# Binding a sugar maple ubiquitin-like protein, swap by swap

A tryptophan sits in a short helix near the C-terminus of the target, a ubiquitin-like domain-containing protein from Acer saccharum. Around it lie tyrosines, aliphatic side chains and basic residues, and facing them is a helical minibinder of 91 residues. Every structure and binding change described here comes from computation, with no measurement to confirm it.

Target sequence: MAATVLFKITGGVMIPEIEMPISATILELKKKIESVLKLKAERQTLRHHNQELNNGRTIAYYDFKKNVATLVLHFKPLPGKPKFNVLVKSKYDEFNVKVKETTLVADLFKEIEKRLRYSLIKNYNVYHLSTKIEEEDLPVTAYYICEGSNIEVKLKIWDRVV

Starting binder: SMTKTEKMLALIKENRDELEALIIRYLRWSAAKKAAAAEAGEEKTDEELINEFIAELSKEVKDPQILFLLYATLHIRDNPDLSIDDFADNF

Predicted starting complex, target first:
């Protein structure tokens, strides 16, 4: 039975835990992160104790003690810092909102609210990858929002009526 | 047999699409009413707004069950201490 390492992937609001065999490469770990967070592996930088992990190396090469490790994920910025589309889905509508990686959640909410019928924060919950988006002073990339991300918008009242 | 609360919850679920559309209409309408009242130096309570909306809506929505489910849901929205149980006796 091959030894495994449980990785806690930090760097954003979502902190997935990913278990990998030590025979896997760092690139394979990035592909697993891609499947979970929908972030392209080639744009990922993983650091352990401020040391970047190389794609071609195995997890065994780094010899993570205790078979648990906390990694910091950085998502490489797009060249030219372009705007990109995020698909917003509600019960009755879906529409694109253009944002930059540095766009604050507060500004994303303002753009969503312009397209919805009424107050976004007051009446709705907003979700990415089933995580409620709450911290308005964070950039959208803190929630791993990127090109092609789907944002779900639901009325708050349904949380109180089963 | 189902309790009154269970029957009411089942009907809310069955009519969720229609109720959600009406709730969104209320939210849009009530925000406009509050803004107009504020410009006039007036204040309208949530209860007043719900009653006004239901009365006007009753001219086009004739199903008293839908109107009651909407009324209950809007009150639950505005009053954290209320639940379906508080309305089920009248169902």
């Amino acid at each position: 039975m091959a030894a495994t390492v449980l990785f806690k992937i930090t760097g954003g609001v979502m902190i997935p835990e990913i278990e990998m065999p030590i025979s896997a490469t760092i690139l394979e770990l990035k592909k697993k992160i891609e499947s979970v967070l929908k972030l392209k592996a080639e744009r990922q930088t993983l650091r352990h104790h401020n040391q970047e992990l190389n794609n071609g190396r195995t997890i065994a090469y780094y010899d993570f003690k205790k078979n648990v490790a906390t990694l910091v994920l950085h998502f490489k910025p797009l060249p030219g810092k372009p705007k990109f589309n995020v698909l917003v889905k509600s019960k009755y509508d879906e529409f694109n909102v253009k944002v930059k990686e540095t766009t604050l959640v507060a500004d994303l909410f303002k753009e969503i609210e312009k397209r919805l019928r009424y107050s976004l924060i007051k009446n709705y919950n907003v979700y990415h990858l089933s995580t409620k988006i709450e911290e308005e002073d964070l950039p959208v990339t803190a929630y791993y929002i990127c090109e092609g991300s789907n944002i779900e918008v639901k009325l708050k009242i349904w949380d109180r009526v089963v | 047999s189902m309790t009154k609360t269970e029957k009411m919850l089942a009907l809310i679920k069955e009519n969720r699409d229609e109720l959600e559309a009406l709730i969104i209409r209320y939210l849009r309408w009530s925000a406009a009413k509050k803004a107009a009242a504020a410009e006039a130096g007036e204040e309208k309570t949530d209860e007043e707004l719900i009653n006004e909306f239901i009365a006007e809506l009753s001219k086009e929505v004739k199903d008293p069950q839908i109107l009651f489910l909407l009324y209950a849901t809007l009150h639950i929205r505005d009053n954290p201490d209320l639940s379906i149980d508080d309305f089920a006796d009248n169902f």

The binder's first helix runs past target Lys91, Tyr92, Tyr118 and Trp158. Its third helix and the stretch after it meet target Ile157, Arg160 and Val161. Each variant is built on the reference, the best design so far, and compared with it. All swaps are in the binder.

## T73I and L82K

If the T73I and L82K variant were built, would it bind better than the starting design?

Prediction: Most likely, yes.

Thr73, in the third helix, only grazes target Ile157, whereas Ile73 packs against both Ile157 and Trp158. Loop position 82 hydrogen-bonds to target Arg160 through backbone with either side chain, and binder Ile76 gains packing on that arginine. A larger nonpolar residue at 73 plausibly suits its hydrophobic neighbors, but the swaps arrive together, so neither can take the credit. Both are carried into the new reference.

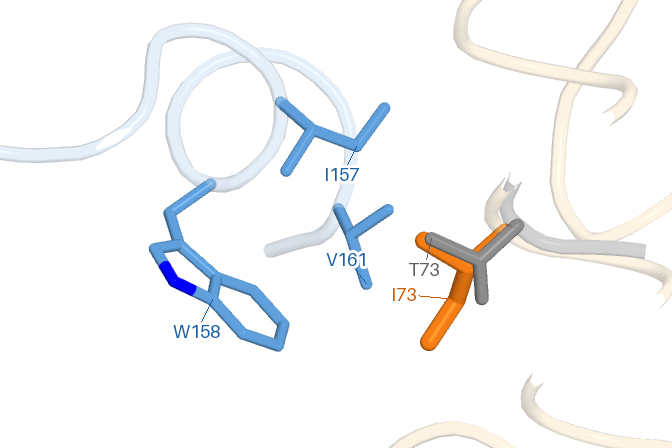
T73I beside target Ile157, Trp158 and Val161, with the old side chain gray, the new one orange and target residues blue. Here and below, any dashes link polar atoms that lie close in one sampled model; the text counts only contacts that most of the models share.

## R28Q

Is the R28Q variant better, worse or the same for binding the target?

Prediction: About the same.

Arg28, in the first helix, lightly brushes target Leu116, Arg117 and Tyr118. Gln28 rests against Tyr118 and removes a positive charge near Arg117. That might seem helpful, but it brings no clear predicted gain, and the reference keeps its arginine.

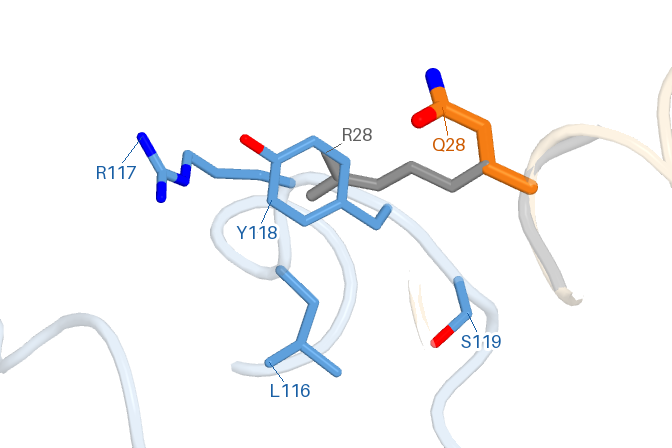
R28Q with target Leu116, Arg117, Tyr118 and Ser119.

## A31T

Following A31T, how does the binder compare with the reference?

Prediction: It binds far better.

Ala31, a turn further along, has no consistent target contact in the reference. Thr31 reaches the ring of target Tyr118. Binder Leu27 now packs there too, and Arg28 hydrogen-bonds to the backbone of target Leu116, although binder Ile23 loses target Leu155 and Ile76 loses its packing on Arg160. The slightly larger side chain seems to seat this end of the helix against the tyrosine. A31T joins the reference.

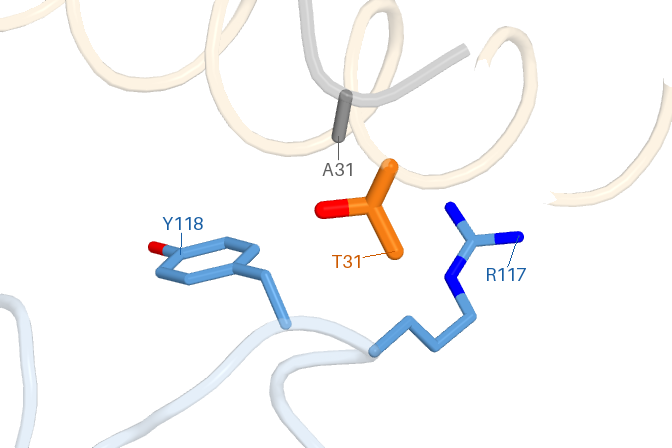
A31T with target Arg117 and Tyr118.

## R77S

Which word fits the R77S variant's binding, stronger or weaker?

Prediction: Weaker, by a wide margin.

Arg77 reaches from the third helix to hydrogen-bond with target Asn123. Ser77 packs on target Ile157 but is presumably too short to make that bond. Binder Arg28 also loses its bond to target Leu116, and Thr31 leaves Tyr118, suggesting that the long arginine helps position the wider interface. Arg77 stays.

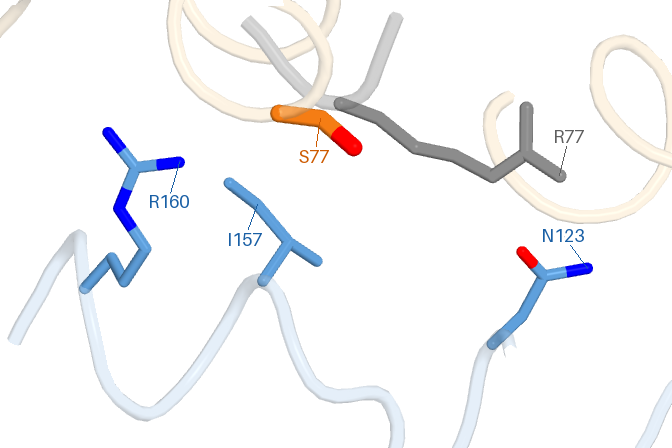
R77S with target Asn123, Ile157 and Arg160.

## R16H and E20D

What do R16H and E20D do to affinity for the target?

Prediction: They reduce it.

Both lie in the first helix. His16 packs on target Trp158, as Arg16 does. Glu20 lies against target Tyr92, Leu155 and Trp158 and hydrogen-bonds to the tryptophan. The shorter Asp20 bonds to both aromatic residues and touches Lys91, but no longer packs on Tyr92 or Leu155.

Nearby binder residues gain packing, while Leu27 and Thr31 lose target Tyr118 and Ile76 loses Ile157. The helix may shift to accommodate the shorter acid, though this pair cannot separate the two effects. Neither swap is kept.

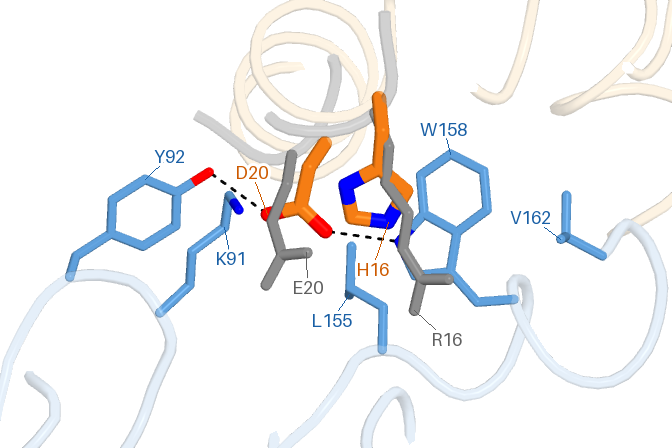
R16H and E20D with target Lys91, Tyr92, Leu155, Trp158 and Val162.

## I23V and I24F

Would ordering I23V with I24F give a better binder than the reference?

Prediction: No, a much worse one.

In the middle of the first helix, Ile23 contacts target Trp158 and Ile24 contacts Tyr118. Val23 moves to Leu155, while Phe24 meets Tyr92, Tyr124 and Leu155. Binder Glu20 gains a salt bridge to target Lys91, but Leu27 loses Tyr118 and Arg28 loses its bond to Leu116. The new contacts apparently fail to replace the old fit, and both isoleucines remain.

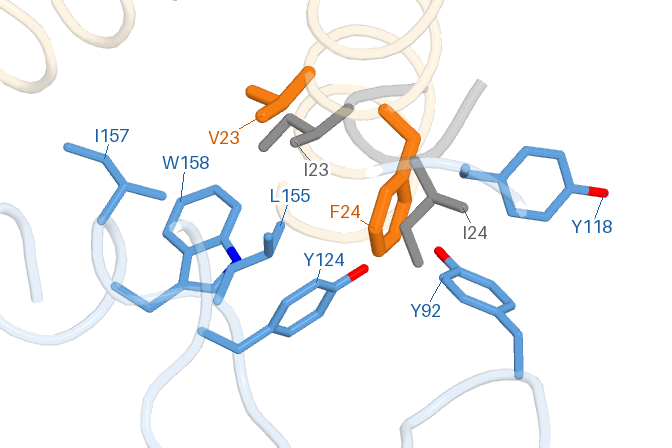
I23V and I24F with target Tyr92, Tyr118, Tyr124, Leu155, Ile157 and Trp158.

## E20Q

Assuming the E20Q variant were built, would it beat the reference?

Prediction: Probably not; it would fall far short.

Glutamine has glutamate's length without its charge. Gln20 keeps the hydrogen bond to target Trp158 and the packing on Tyr92 and Leu155, but trades packing on Trp158 for Lys91. Binder Leu27 and Thr31 both leave target Tyr118. The negative charge may matter beside Lys91, although the reference shows no salt bridge from position 20. Glu20 stays.

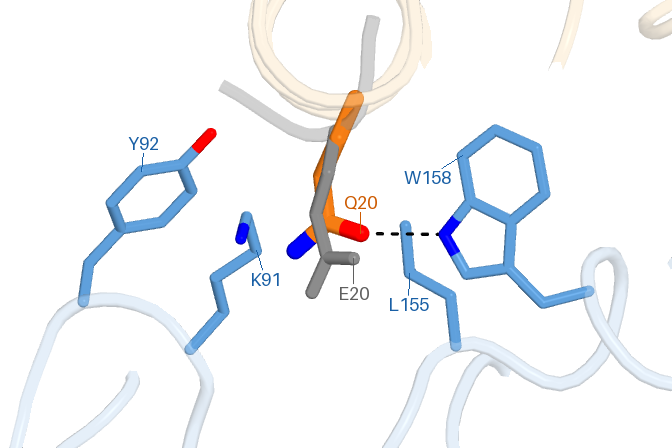
E20Q with target Lys91, Tyr92, Leu155 and Trp158.

## R16F

Does the R16F variant bind better, worse or the same?

Prediction: Much worse.

Phe16 keeps the arginine's contact with target Trp158 and adds Lys91. Farther off, binder Leu27 loses target Tyr118, Arg28 loses its bond to Leu116, and Ile73 loses Ile157. Pairing two aromatic rings can be favorable, but here the rigid ring may nudge the binder out of place. The swap is dropped.

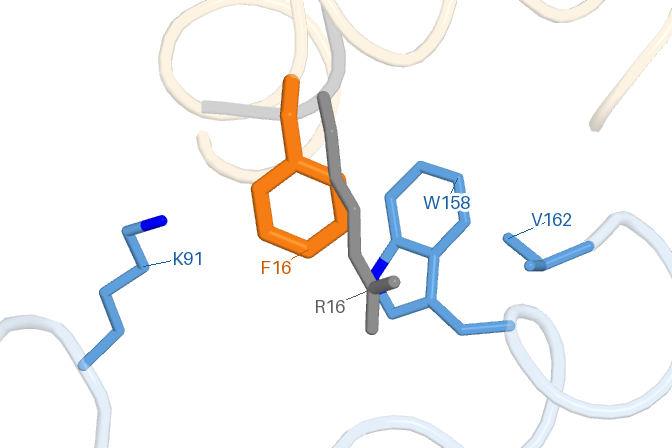
R16F with target Lys91, Trp158 and Val162.

## D17Q and E20M

With D17Q and E20M in place, how does binding compare with the reference?

Prediction: It is far weaker.

Asp17, in the first helix, forms a salt bridge with target Lys91 and a backbone hydrogen bond with Tyr92. Gln17 makes neither and only skims the lysine. Met20 packs on target Leu155 and Trp158 but gives up Tyr92 and the hydrogen bond to the tryptophan. Losing both acids probably loosens this polar attachment, with each swap's share unknown. The reference is unchanged.

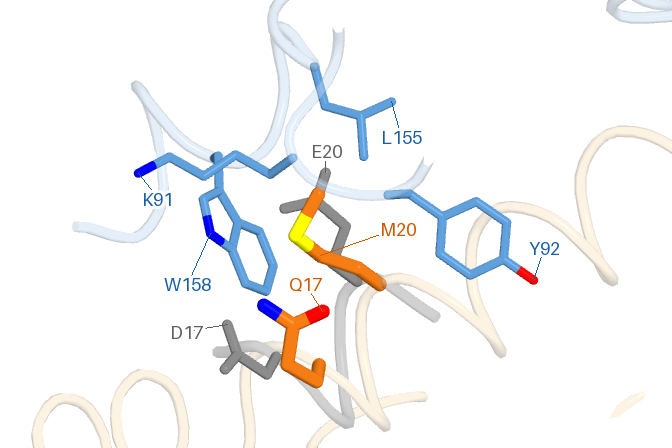
D17Q and E20M with target Lys91, Tyr92, Leu155 and Trp158.

## E20L

Is the E20L variant's binding stronger or weaker?

Prediction: Weaker.

Of the glutamate's partners, Leu20 retains only target Trp158, and it cannot hydrogen-bond to the ring. Binder Asp17 loses its salt bridge to target Lys91, and Ile73 loses both Ile157 and Trp158. Hydrophobic contact alone seems insufficient here, though the contacts do not explain why leucine costs less than glutamine. Glu20 is retained.

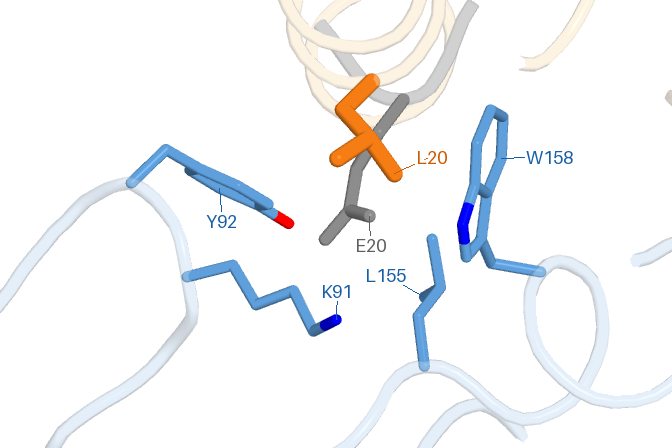
E20L with target Lys91, Tyr92, Leu155 and Trp158.

## A21V and L27I

How do A21V and L27I affect affinity?

Prediction: They lower it sharply.

Val21 packs on target Tyr92, which Ala21 hardly reaches. Further along the first helix, Ile27 keeps the leucine's contact with target Asn123 but exchanges Tyr118 for Leu120, and binder Arg28 loses its bond to target Leu116. Both new residues branch close to the backbone, which can suit a helix poorly and redirect packing. Either could be responsible, and neither is kept.

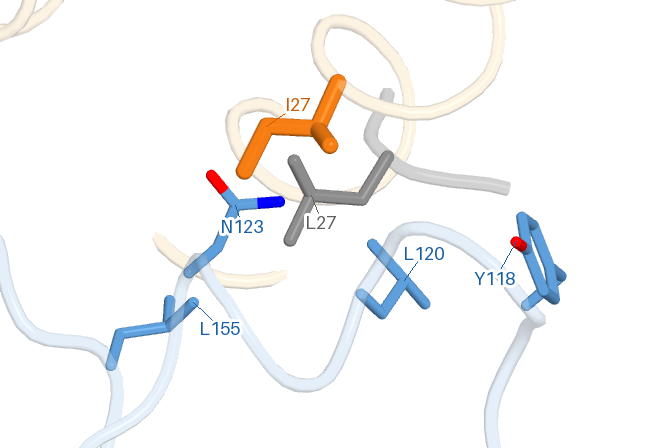
L27I with target Tyr118, Leu120, Asn123 and Leu155.

## I12L and I23W

Would ordering I12L with I23W give a better binder?

Prediction: No, a far worse one.

In the reference's first helix, Ile12 sits at the fringe of target Trp158, Val161 and Val162, while Ile23 packs on Trp158. The variant cannot be placed on the target with confidence, so its contacts offer no explanation. Crowding by the bulky Trp23 is a reasonable guess, but Leu12 may contribute. Both swaps are discarded.

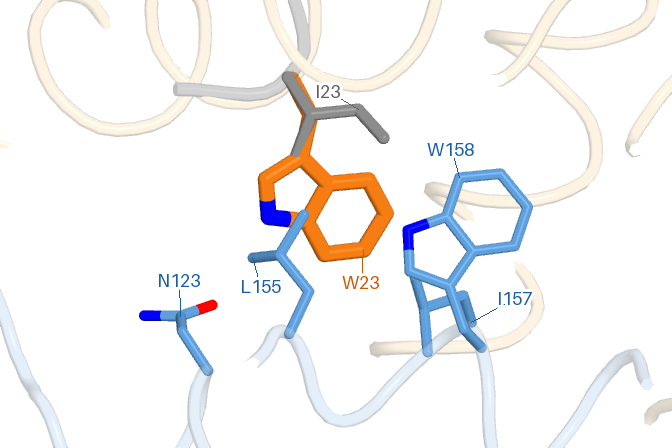
I23W with target Asn123, Leu155, Ile157 and Trp158.

## R16I

If built, would the R16I variant outdo the reference at binding?

Prediction: Probably not; they would be about even.

Ile16 takes over the packing on target Trp158. Binder Ile23 gains target Leu155, while Glu20 loses its packing on Trp158. The arginine's charge thus appears dispensable, which suggests that phenylalanine's difficulty is its shape. With no clear advantage to isoleucine, Arg16 stays.

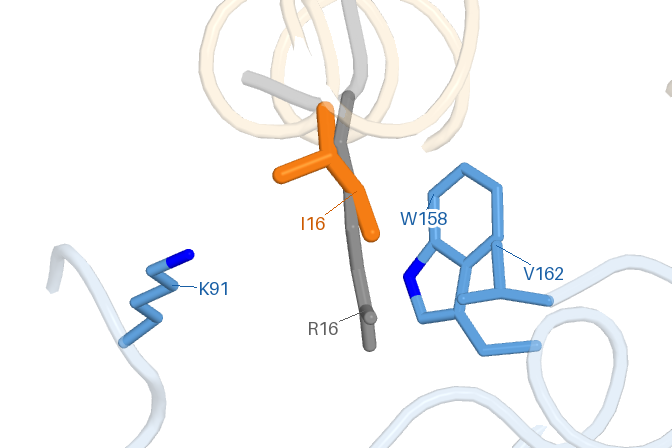
R16I with target Lys91, Trp158 and Val162.

## E20D

Is E20D alone better, worse or the same for binding?

Prediction: Worse.

Asp20 hydrogen-bonds to target Tyr92 and Trp158 and packs on both and on Lys91, but loses Leu155. Binder Ile23 and Ile24 pick up that leucine, while Leu27 loses target Tyr118, Arg28 its bond to Leu116, and Ile76 its contact with Val161. Shortening the acid is enough to weaken predicted binding without R16H, so reach seems to matter alongside charge. The reference keeps Glu20.

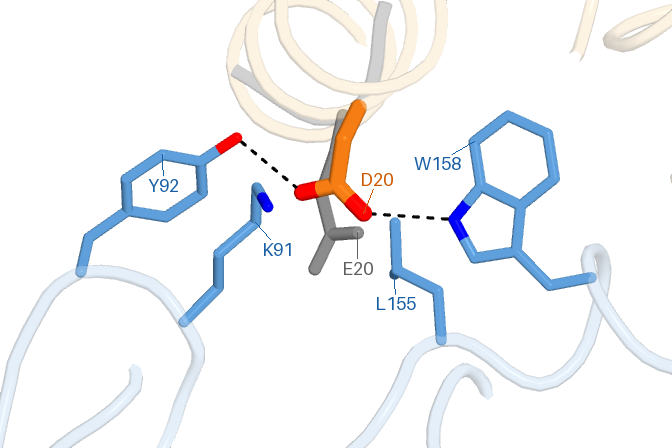
E20D with target Lys91, Tyr92, Leu155 and Trp158.

## L9M and N79D

Following L9M and N79D, how does the binder compare?

Prediction: It binds less well than the reference.

Leu9, early in the first helix, packs on target Val161, which Met9 scarcely touches. Loop position 79 keeps its backbone hydrogen bond to target Arg160, and the new acid forms no salt bridge. Binder Ile76 gains packing on Arg160, but Ile73 loses target Trp158. Looser hydrophobic packing may explain the result, though neither swap is isolated. Neither is carried forward.

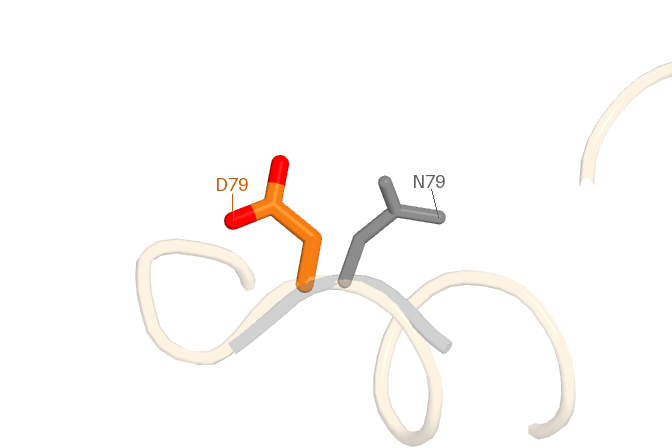
N79D, with no target residue near enough to be drawn.

## I73W

Does I73W make binding stronger or weaker?

Prediction: Much weaker.

Ile73 touches target Ile157 and Trp158, whereas Trp73 keeps only Ile157. Binder Ile23 also loses target Trp158, Thr31 loses Tyr118, and Ile76 loses Ile157. New links appear, including binder Lys13 to the backbone of target Val162 and binder Arg28 to target Asp93, but they do not compensate. The large ring probably overfills the space and displaces the binder. Ile73 stays.

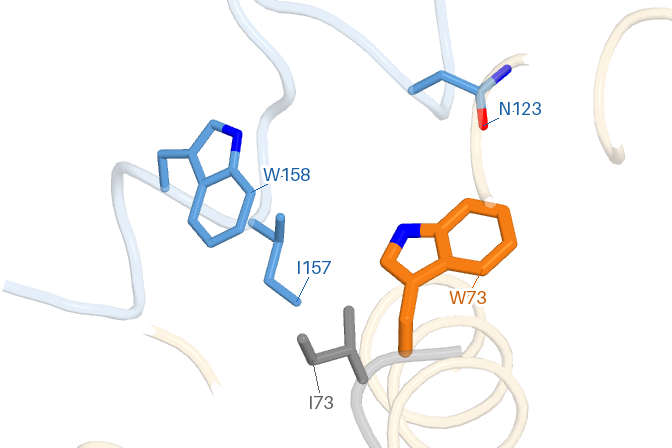
I73W with target Asn123, Ile157 and Trp158.

## What this target wants from a binder

The best design carries A31T, T73I and L82K. It has a confidently modelled interface and is predicted to bind far better than the start.

Final binder: SMTKTEKMLALIKENRDELEALIIRYLRWSTAKKAAAAEAGEEKTDEELINEFIAELSKEVKDPQILFLLYAILHIRDNPDKSIDDFADNF

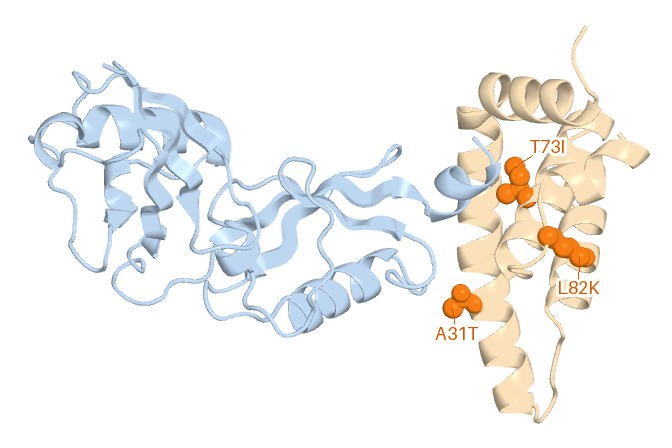
The final complex, with the target pale blue, the binder pale orange and side chains that differ from the start as orange spheres.

The predictions favor close, moderately sized packing around two target aromatics. Trp158 is surrounded by binder Arg16, Glu20, Ile23 and Ile73, with isoleucine also tolerated at 16. Tyr118 is met by binder Ile24, Leu27, Arg28 and Thr31, where threonine in place of alanine gives the clearest predicted gain. Binder Leu9, Ile76 and Ile84 cover target Val161.

Among polar contacts, the predictions favor glutamate at binder position 20, apparently for both its length and its charge, and a long hydrogen-bond donor at 77 to reach target Asn123. They also support keeping binder Asp17 beside target Lys91, though it is changed only in a pair. Binder positions 76, 79, 80 and 82 hold target Arg160 through backbone hydrogen bonds.

The predictions disfavor phenylalanine at 16, tryptophan at 73, serine at 77 and every replacement tried at 20. Aromatics at 23 and 24 also fare poorly, though only in paired swaps. A new local contact is no guarantee of progress, since many variants with weaker predicted binding gain one while losing part of their hold on target Tyr118.